# Minibinder substitutions against a SnoaL-like protein

The target was a bacterial SnoaL-like domain-containing protein.

Target sequence: MSQENIIMVGKIYAAFAMGDVQTVFASFAPEIEWQAAENSPAAKGSPYHGLDEVREGVFMLIGNEFPGLEMRLDELLDAGDKVVALGAYIGSRKSTGKPFLAQFAHIWTIAAGKVAKFQHYTDTYQFAETAKIADGRTCWRRHRRAEPINYWICTNRQAAYF

Starting minibinder: SKEELYKLFKKFLKQLKKFLKEYKKAKAKGEPTDKFKEAAVRFIIIFAQLYKNSKGDKGFKKLYKEAKKIYKEII

Structure prediction before any mutation:
Amino acid sequence: MSQENIIMVGKIYAAFAMGDVQTVFASFAPEIEWQAAENSPAAKGSPYHGLDEVREGVFMLIGNEFPGLEMRLDELLDAGDKVVALGAYIGSRKSTGKPFLAQFAHIWTIAAGKVAKFQHYTDTYQFAETAKIADGRTCWRRHRRAEPINYWICTNRQAAYF
Amino acid sequence: SKEELYKLFKKFLKQLKKFLKEYKKAKAKGEPTDKFKEAAVRFIIIFAQLYKNSKGDKGFKKLYKEAKKIYKEII
């Protein structure tokens, strides 16, 4: 039961990485409750109720402001009817060009084989800093394209040897 | 460099193909396959990112297509 929840949630992250948003939304219950991290980019419309609000308030925001967002998935923890995902966001804010590397915790509540609830926690200070224009222009040089890929490769080295 | 990433992609794809063979052995014996599914998720995330960063390079696209086929077979 719980192992199937781990795999189900893993498939959501895989679908997101593949750009398969349709499969991501197929995993959500029609009455999904989505709680954004306080002070995060999606916080103002939170909580979101149902698929249309999540699509418009969260996923359209990601697509418009954080194109190319990467999620480094470090752990999936079994907590019964919940799965806790630990990792980090890697990317840059489109409007300012400023980079981020922000830790997250995602809590997925599973009921009847669908995601019933999502709770987001992240490093909101990093996202607030990416909205600033003046002194942040030089920071993005430390988040080069090759660095995120190298980091992913190193983090997933053990999985690659199975 | 782009060439180094392409070689790395091919190396990981070779490892994924070897992993598929071990999955098939375990499945045929009726052994639990959950660890293979968890690993396949991690592999496909890496490949998707490598392909995305190639900006649609045809060589990377071909390798990514092979990787997706193996992922779907395990999942």

Every structure and outcome described here came from computational prediction, not from an experiment.

## Lys37→Glu, Ile44→Asp and Asn53→Gln

The first candidate altered the binder's second helix, where Lys37 lay against target Ile7, Ile44 against target Ala14 and Met18, and Asn53 just grazed target Glu70. Predicted binding was far weaker than for the starting design, which remained the current lead. No reliable complex emerged. A carboxylate facing Ala14 and Met18 was a plausible liability, but the substitutions were not separated.

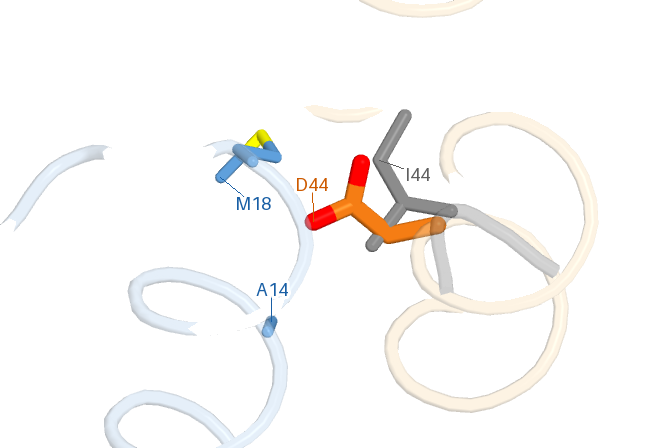
Ile44→Asp near target Ala14 and Met18, overlaid on the earlier pose, with the old side chain gray, the new one orange and target residues blue. Throughout, dashed lines are the polar contacts of just the one model drawn; the description keeps to bonds found in a majority of the models.

## Arg42→Lys

Binder Arg42, also in the second helix, hydrogen-bonded to the backbone of Leu73 in a target strand. With lysine there, the candidate scored far below the current lead and could not be placed with confidence. Positive charge alone was evidently insufficient, perhaps because lysine lacks the reach and the broad hydrogen-bonding edge of arginine.

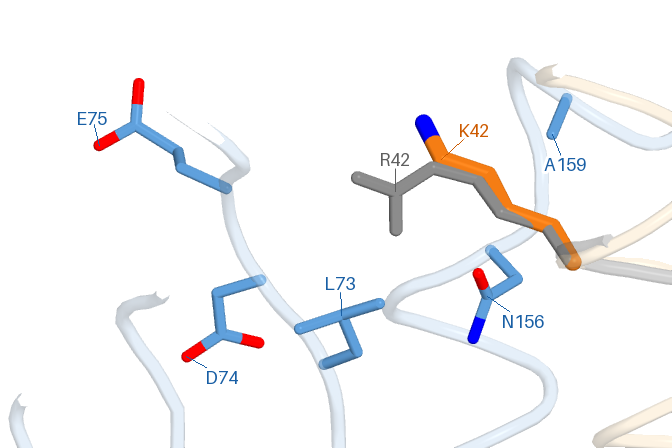
Arg42→Lys, overlaid on the earlier pose, near target Leu73, Asp74 and Glu75.

## Gln49→Glu

Farther along that helix, binder Gln49 rested against target Glu70 and formed a hydrogen bond with it. Glutamate was predicted to be strongly deleterious, and the binding mode became uncertain. The shape hardly changed, so repulsion between the neighboring carboxylates was the likely cause.

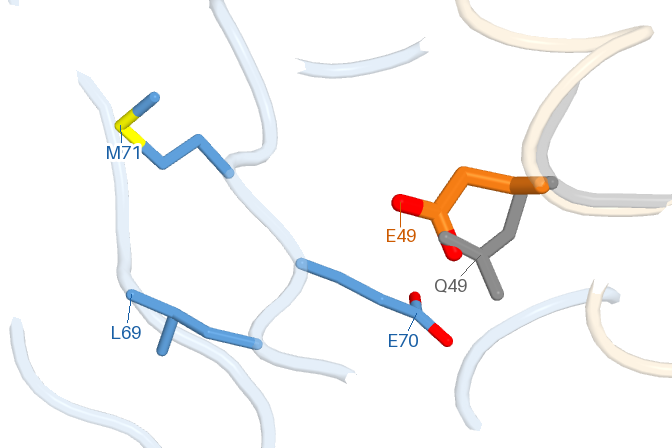
Gln49→Glu, overlaid on the earlier pose, beside target Leu69, Glu70 and Met71.

## Asp34→Glu, Ala48→Gly and Asn53→Met

Binder Asp34 contacted target Gln3 and Ile7, Ala48 sat against target Ala17 and Met18, and Asn53 only brushed target Glu70. This combination ranked far worse than the current lead and gave no dependable pose. Glycine removes a packing methyl group and tends to destabilize helices, although the other substitutions may also have contributed.

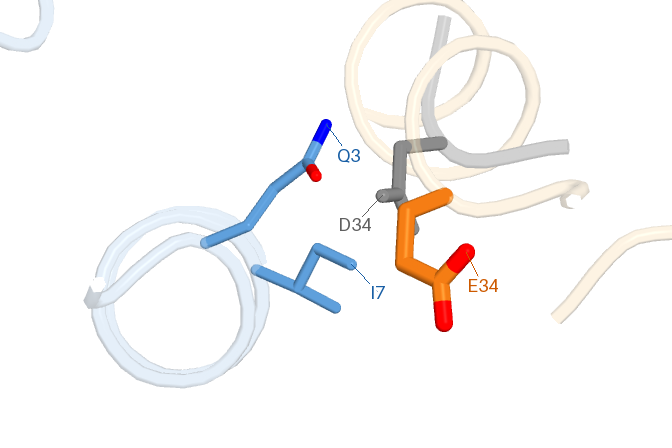
Asp34→Glu near target Gln3 and Ile7.

## Phe12→Tyr

Phe12, in the binder's first helix, had no persistent contact with the target. Adding a hydroxyl was predicted to be neutral, and the current lead was kept. Tyrosine did not engage the target either, as might be expected of a conservative change away from the binding face.

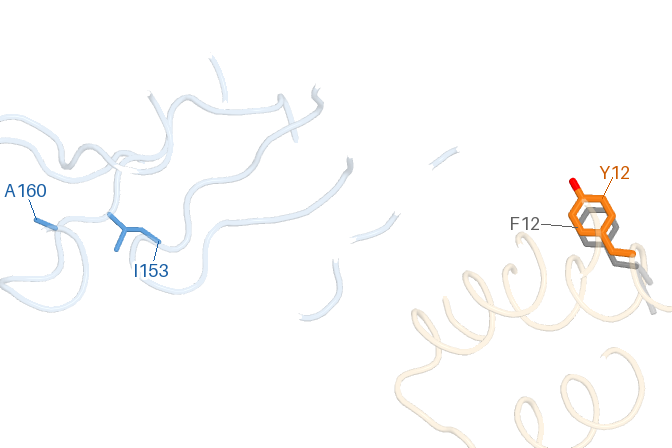
Phe12→Tyr, shown with target Ile153 and Ala160.

## Tyr64→His

In the binder's third helix, Tyr64 made only glancing contact with target Met18. The histidine candidate was predicted to bind more weakly, with no well-defined placement on the target. So marginal a contact does not explain the loss; the larger ring may have helped support the binder's own fold.

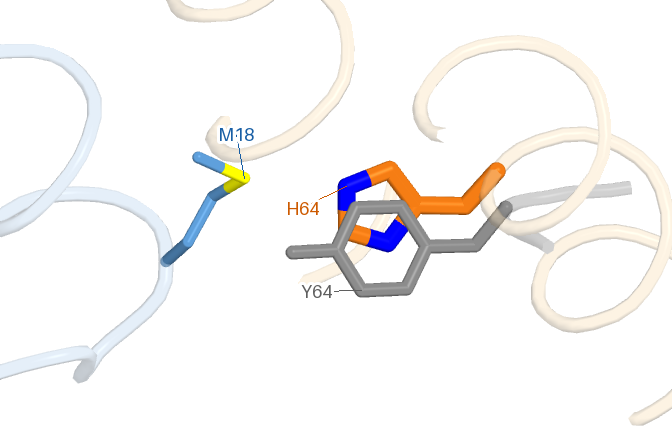
Tyr64→His near target Met18.

## Gln49→Asn

This substitution shortened binder Gln49, which packed against and hydrogen-bonded to target Glu70, by one methylene. The candidate scored above the starting design and became the current lead. Asn49 kept the packing but lost the hydrogen bond, so the contacts offered no obvious source for the gain. Together with the glutamate result, this suggested that a compact, uncharged amide suited the spot better than an acid.

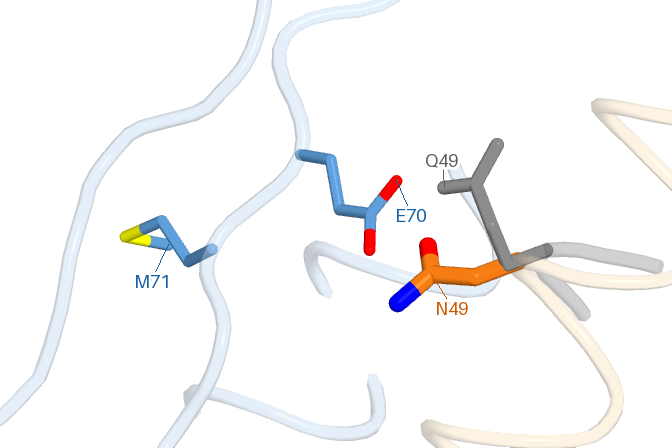
Gln49→Asn beside target Glu70 and Met71.

## Arg42→Met

Methionine replaced binder Arg42, the hydrogen-bond donor to the backbone of target Leu73. Predicted binding was much weaker, and no trustworthy pose was found. Methionine offers a long, flexible chain but cannot donate that bond, which probably mattered for positioning this version of the binder.

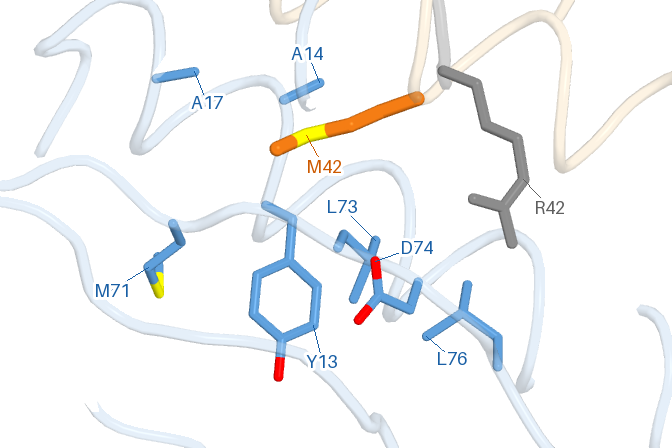
Arg42→Met, with target residues including Tyr13, Met71, Leu73 and Asp74.

## Glu38→Leu

Binder Glu38, in the second helix, hydrogen-bonded to target Gln3 and touched target Ile6. Leucine was predicted to be beneficial and was carried into the current lead alongside Asn49. It gave up the hydrogen bond and packed against both Ile6 and Ile7. Covering these helical isoleucines with a nonpolar side chain was probably worth more than an exposed polar interaction.

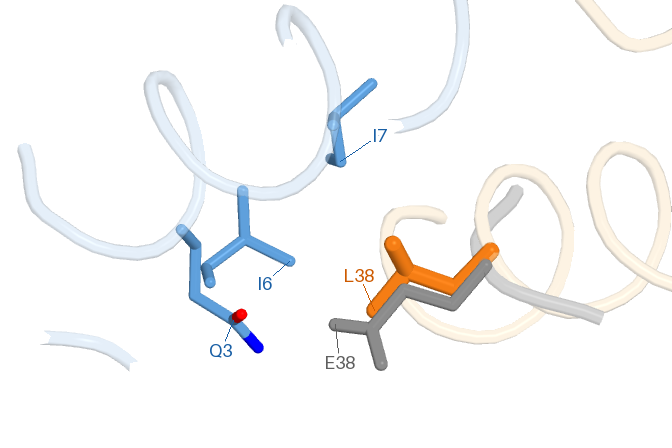
Glu38→Leu near target Gln3, Ile6 and Ile7.

## Arg42→Leu

In the current lead, binder Arg42 now hydrogen-bonded to the backbone of target Asp74. The leucine candidate ranked far worse. Leu42 found no consistent partner, while binder Leu38 lost its contact with target Ile6 and binder Ile45 lost target Leu73. A shorter, nonpolar side chain apparently could not hold the strand, and the neighboring packing loosened too.

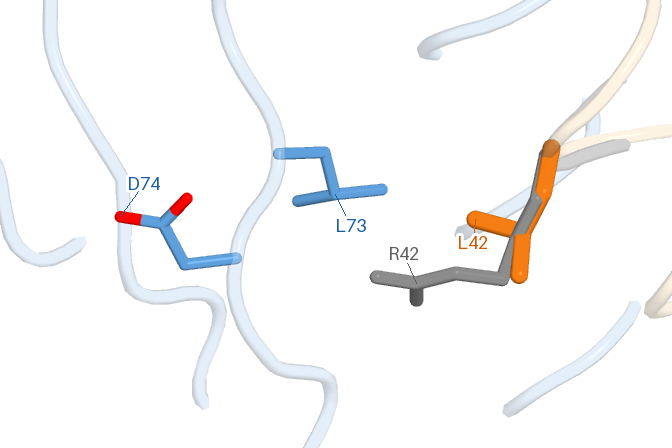
Arg42→Leu near target Leu73 and Asp74.

## Leu38→Tyr

Binder Leu38 lay across target Ile6 and Ile7. With tyrosine in its place, the candidate scored below the current lead. The ring kept Ile6 and reached target Leu76 but no longer touched Ile7, suggesting that a medium aliphatic side chain fitted the isoleucine pair better than a long aromatic one.

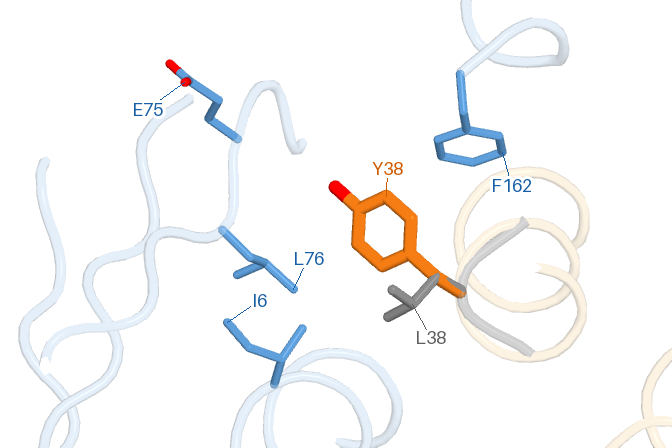
Leu38→Tyr near target Ile6, Glu75, Leu76 and Phe162, with the old binder overlaid on the new pose.

## Val41→Ile, Arg42→Met and Ile44→Met

In the middle of the binder's second helix, Val41 sat over target Gly10, Arg42 bonded to the target Asp74 backbone, and Ile44 covered target Ala14 and Met18. Predicted binding was weaker for the combination, so it was set aside.

Ile41 spread onto target Ile7 and Lys11 as well as Gly10, Met42 packed against Leu73, and Met44 retained only Met18. Binder Leu38 also lost target Ile6, and binder Tyr71 lost target Ala14. The new packing seemed not to repay these losses and the missing hydrogen bond, though no single substitution could be blamed.

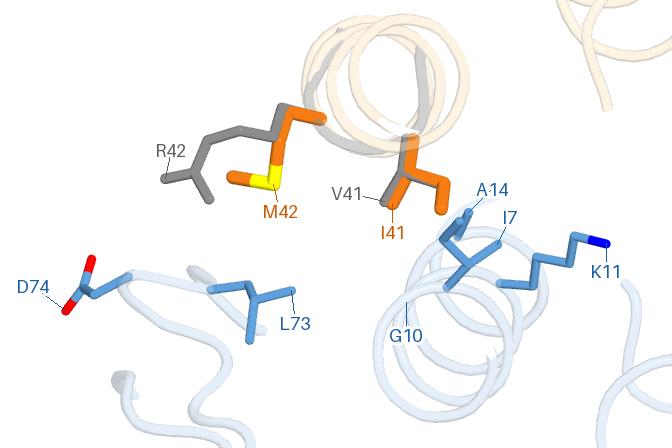
Val41→Ile and Arg42→Met, with target residues including Ile7, Gly10, Lys11, Leu73 and Asp74.

## Ile44→Ala

Binder Ile44, which covered target Ala14 and Met18, was trimmed to alanine. The candidate ranked about level with the current lead and was not adopted. Ala44 scarcely reached either residue, so bulk at this position appeared to contribute little.

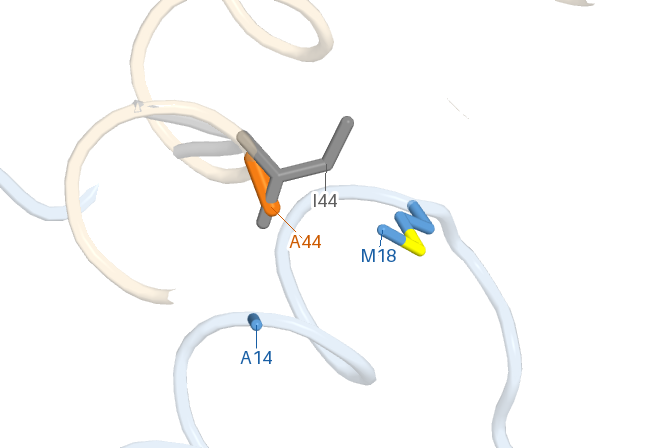
Ile44→Ala opposite target Ala14 and Met18.

## Asp34→Phe

Near the start of the second helix, binder Asp34 rested against target Ile7. The phenylalanine candidate was predicted to bind more tightly and took over as the current lead. Its ring spanned target Gln3, Ile6 and Ile7, while binder Leu38 ceased to touch Ile6. Exchanging a carboxylate for a broad nonpolar surface probably suited this hydrophobic patch.

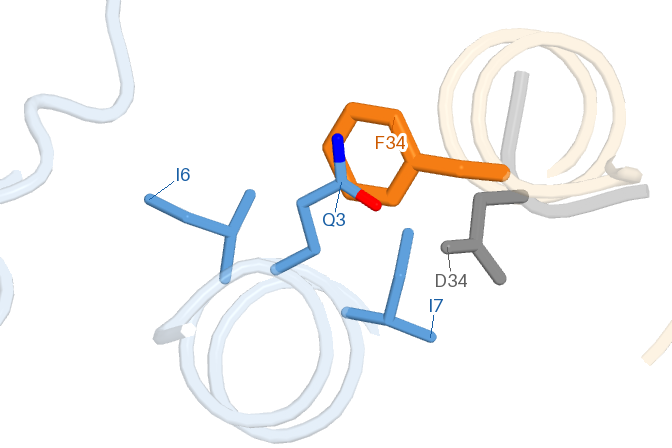
Asp34→Phe against target Gln3, Ile6 and Ile7.

## Ile44→Met, Asn53→Arg and Ile75→Leu

Binder Ile44 contacted target Ala14 and Met18, Asn53 barely reached target Glu70, and the C-terminal Ile75 leaned on target Lys11. Predicted binding was stronger, and all three substitutions entered the current lead.

Arg53 formed a salt bridge with Glu70, Met44 preserved the Ala14 and Met18 packing, and Leu75 only skimmed Ile7 and Lys11. Binder Arg42 added a hydrogen bond to the target Leu73 backbone, while binder Tyr71 lost target Met18. The salt bridge was an attractive explanation, but its contribution was not isolated.

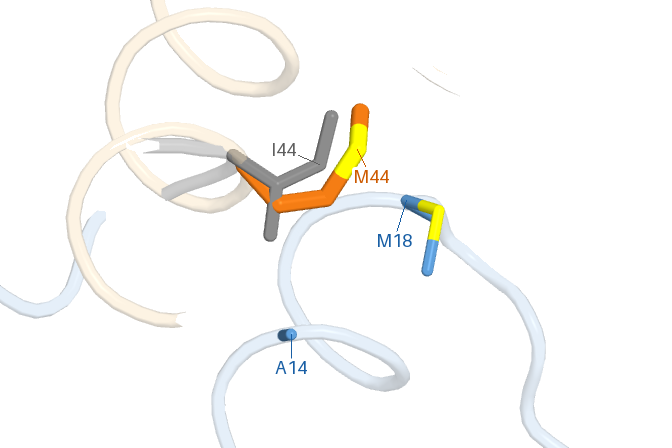
Ile44→Met against target Ala14 and Met18.

## Phe34→Tyr, Lys52→Glu and Arg53→Lys

Binder Phe34 covered target Gln3, Ile6 and Ile7. At the other end of the helix, Lys52 hydrogen-bonded to the backbone of target loop residue Leu69, and Arg53 paired with target Glu70. The candidate scored far below the current lead.

Tyr34 kept the same partners and binder Leu38 picked up target Ile7, but Glu52 disengaged and Lys53 hardly touched Glu70. This pointed to the lost polar interactions, and perhaps the new acid near Glu70, without distinguishing between positions 52 and 53.

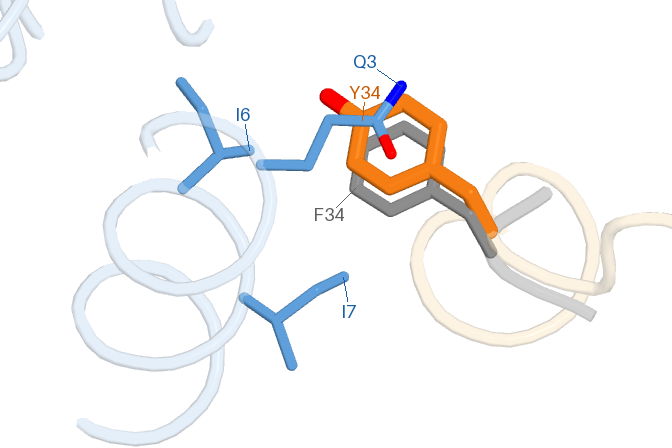
Phe34→Tyr against target Gln3, Ile6 and Ile7.

## Lys7→Arg, Val41→Ile and Lys72→Asn

Binder Lys7 and Lys72, in the first and third helices, had no lasting target contacts, whereas Val41 sat over target Gly10. The set was predicted to be neutral and was not carried forward. Arg7 and Asn72 stayed clear of the target. Ile41 again extended to target Ile7 and Lys11, so broader contact did not by itself guarantee a gain.

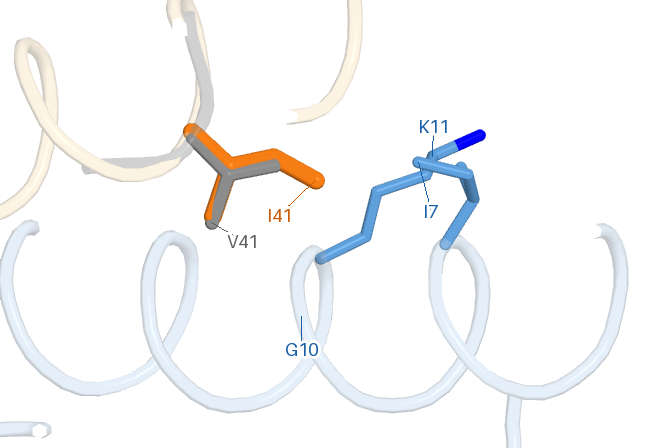
Val41→Ile near target Ile7, Gly10 and Lys11.

## Lys14→Asn, Val41→Ile and Arg42→Met

Binder Lys14, in the first helix, did not engage the target. Val41 faced target Gly10, and Arg42 bonded to the backbones of target Leu73 and Asp74. Predicted binding was essentially unchanged, and the current lead stood.

Asn14 remained unengaged, Ile41 touched target Ile7, Gly10 and Lys11, Met42 packed on Leu73, and binder Tyr71 regained target Met18. Arginine was therefore replaceable in this setting. The added packing, or the interactions acquired in earlier candidates, may have compensated for its hydrogen bonds.

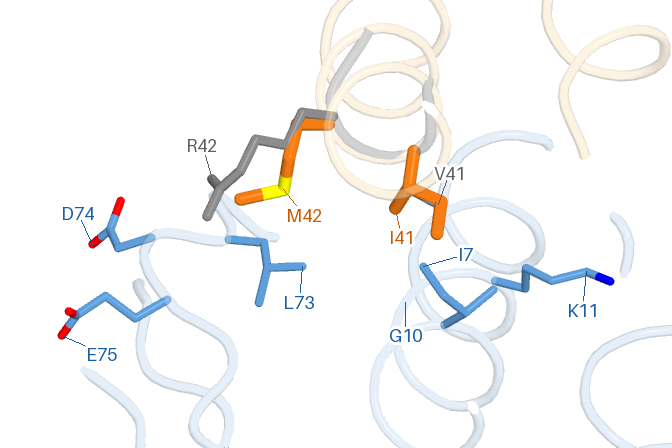
Val41→Ile and Arg42→Met, with target Ile7, Gly10, Lys11, Leu73, Asp74 and Glu75.

## Tyr71→Ile

Binder Tyr71 reached from the third helix to target Ala14. Isoleucine was predicted to be strongly deleterious. It made no stable target contact, and binder Lys68 lost its hold on target Met18. The short, branched side chain probably could not span the gap that the ring had filled.

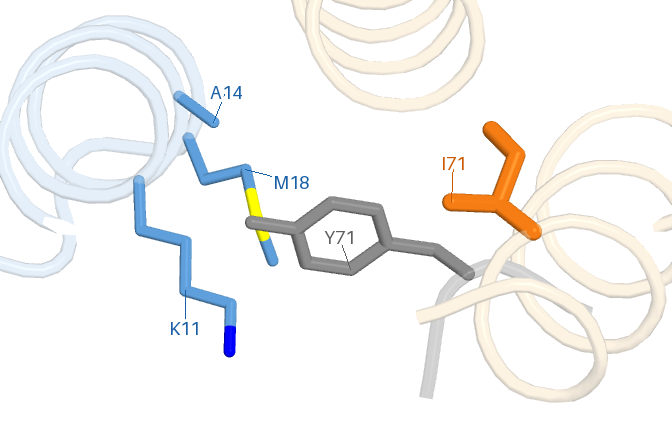
Tyr71→Ile near target Lys11, Ala14 and Met18.

## What this target wants from a binder

The best design carried Asp34→Phe, Glu38→Leu, Ile44→Met, Gln49→Asn, Asn53→Arg and Ile75→Leu. It ranked far better than the start and had a confidently predicted interface.

Final minibinder: SKEELYKLFKKFLKQLKKFLKEYKKAKAKGEPTFKFKLAAVRFMIIFANLYKRSKGDKGFKKLYKEAKKIYKEIL

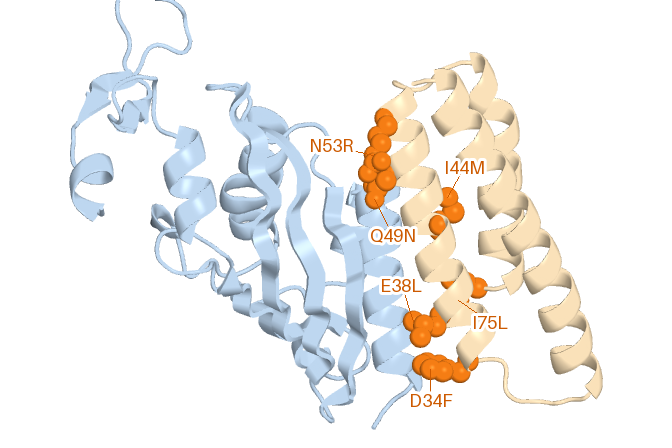
The whole final complex, with the target pale blue, the binder pale orange and side chains that differ from the start as orange spheres.

The predictions favored nonpolar coverage of the target's N-terminal helix, chiefly by the binder's second helix. Phenylalanine suited position 34, over target Ile6 and Ile7. Leucine was preferred to glutamate or tyrosine at 38, although it was not among the final design's main contacts. Binder Val41 covered target Gly10, Ile45 met Tyr13, Ala14 and Leu73, and Ala48 met Ala17 and Met18. Position 44 tolerated nonpolar side chains of different sizes. From the third helix, the long ring of Tyr71 was favored against target Ala14, with binder Lys68 on Met18.

Along the target's strand and adjoining loop, the predictions favored hydrogen-bond donors and positive charge: binder Arg42 at the Leu73 and Asp74 backbone, Lys52 at the Leu69 backbone, and Arg53 at Glu70, with an uncharged Asn49 alongside. Support for positions 52 and 53 came only from combined substitutions.

They argued against an acid at 49 and against replacing Tyr64 with histidine or Tyr71 with isoleucine. Acids at 37, 44 and 52 and glycine at 48 were suspect, but appeared only in combinations. Every lone replacement of Arg42 was predicted to weaken binding greatly, and methionine broke even there only in a later design, accompanied by Ile41 and Asn14.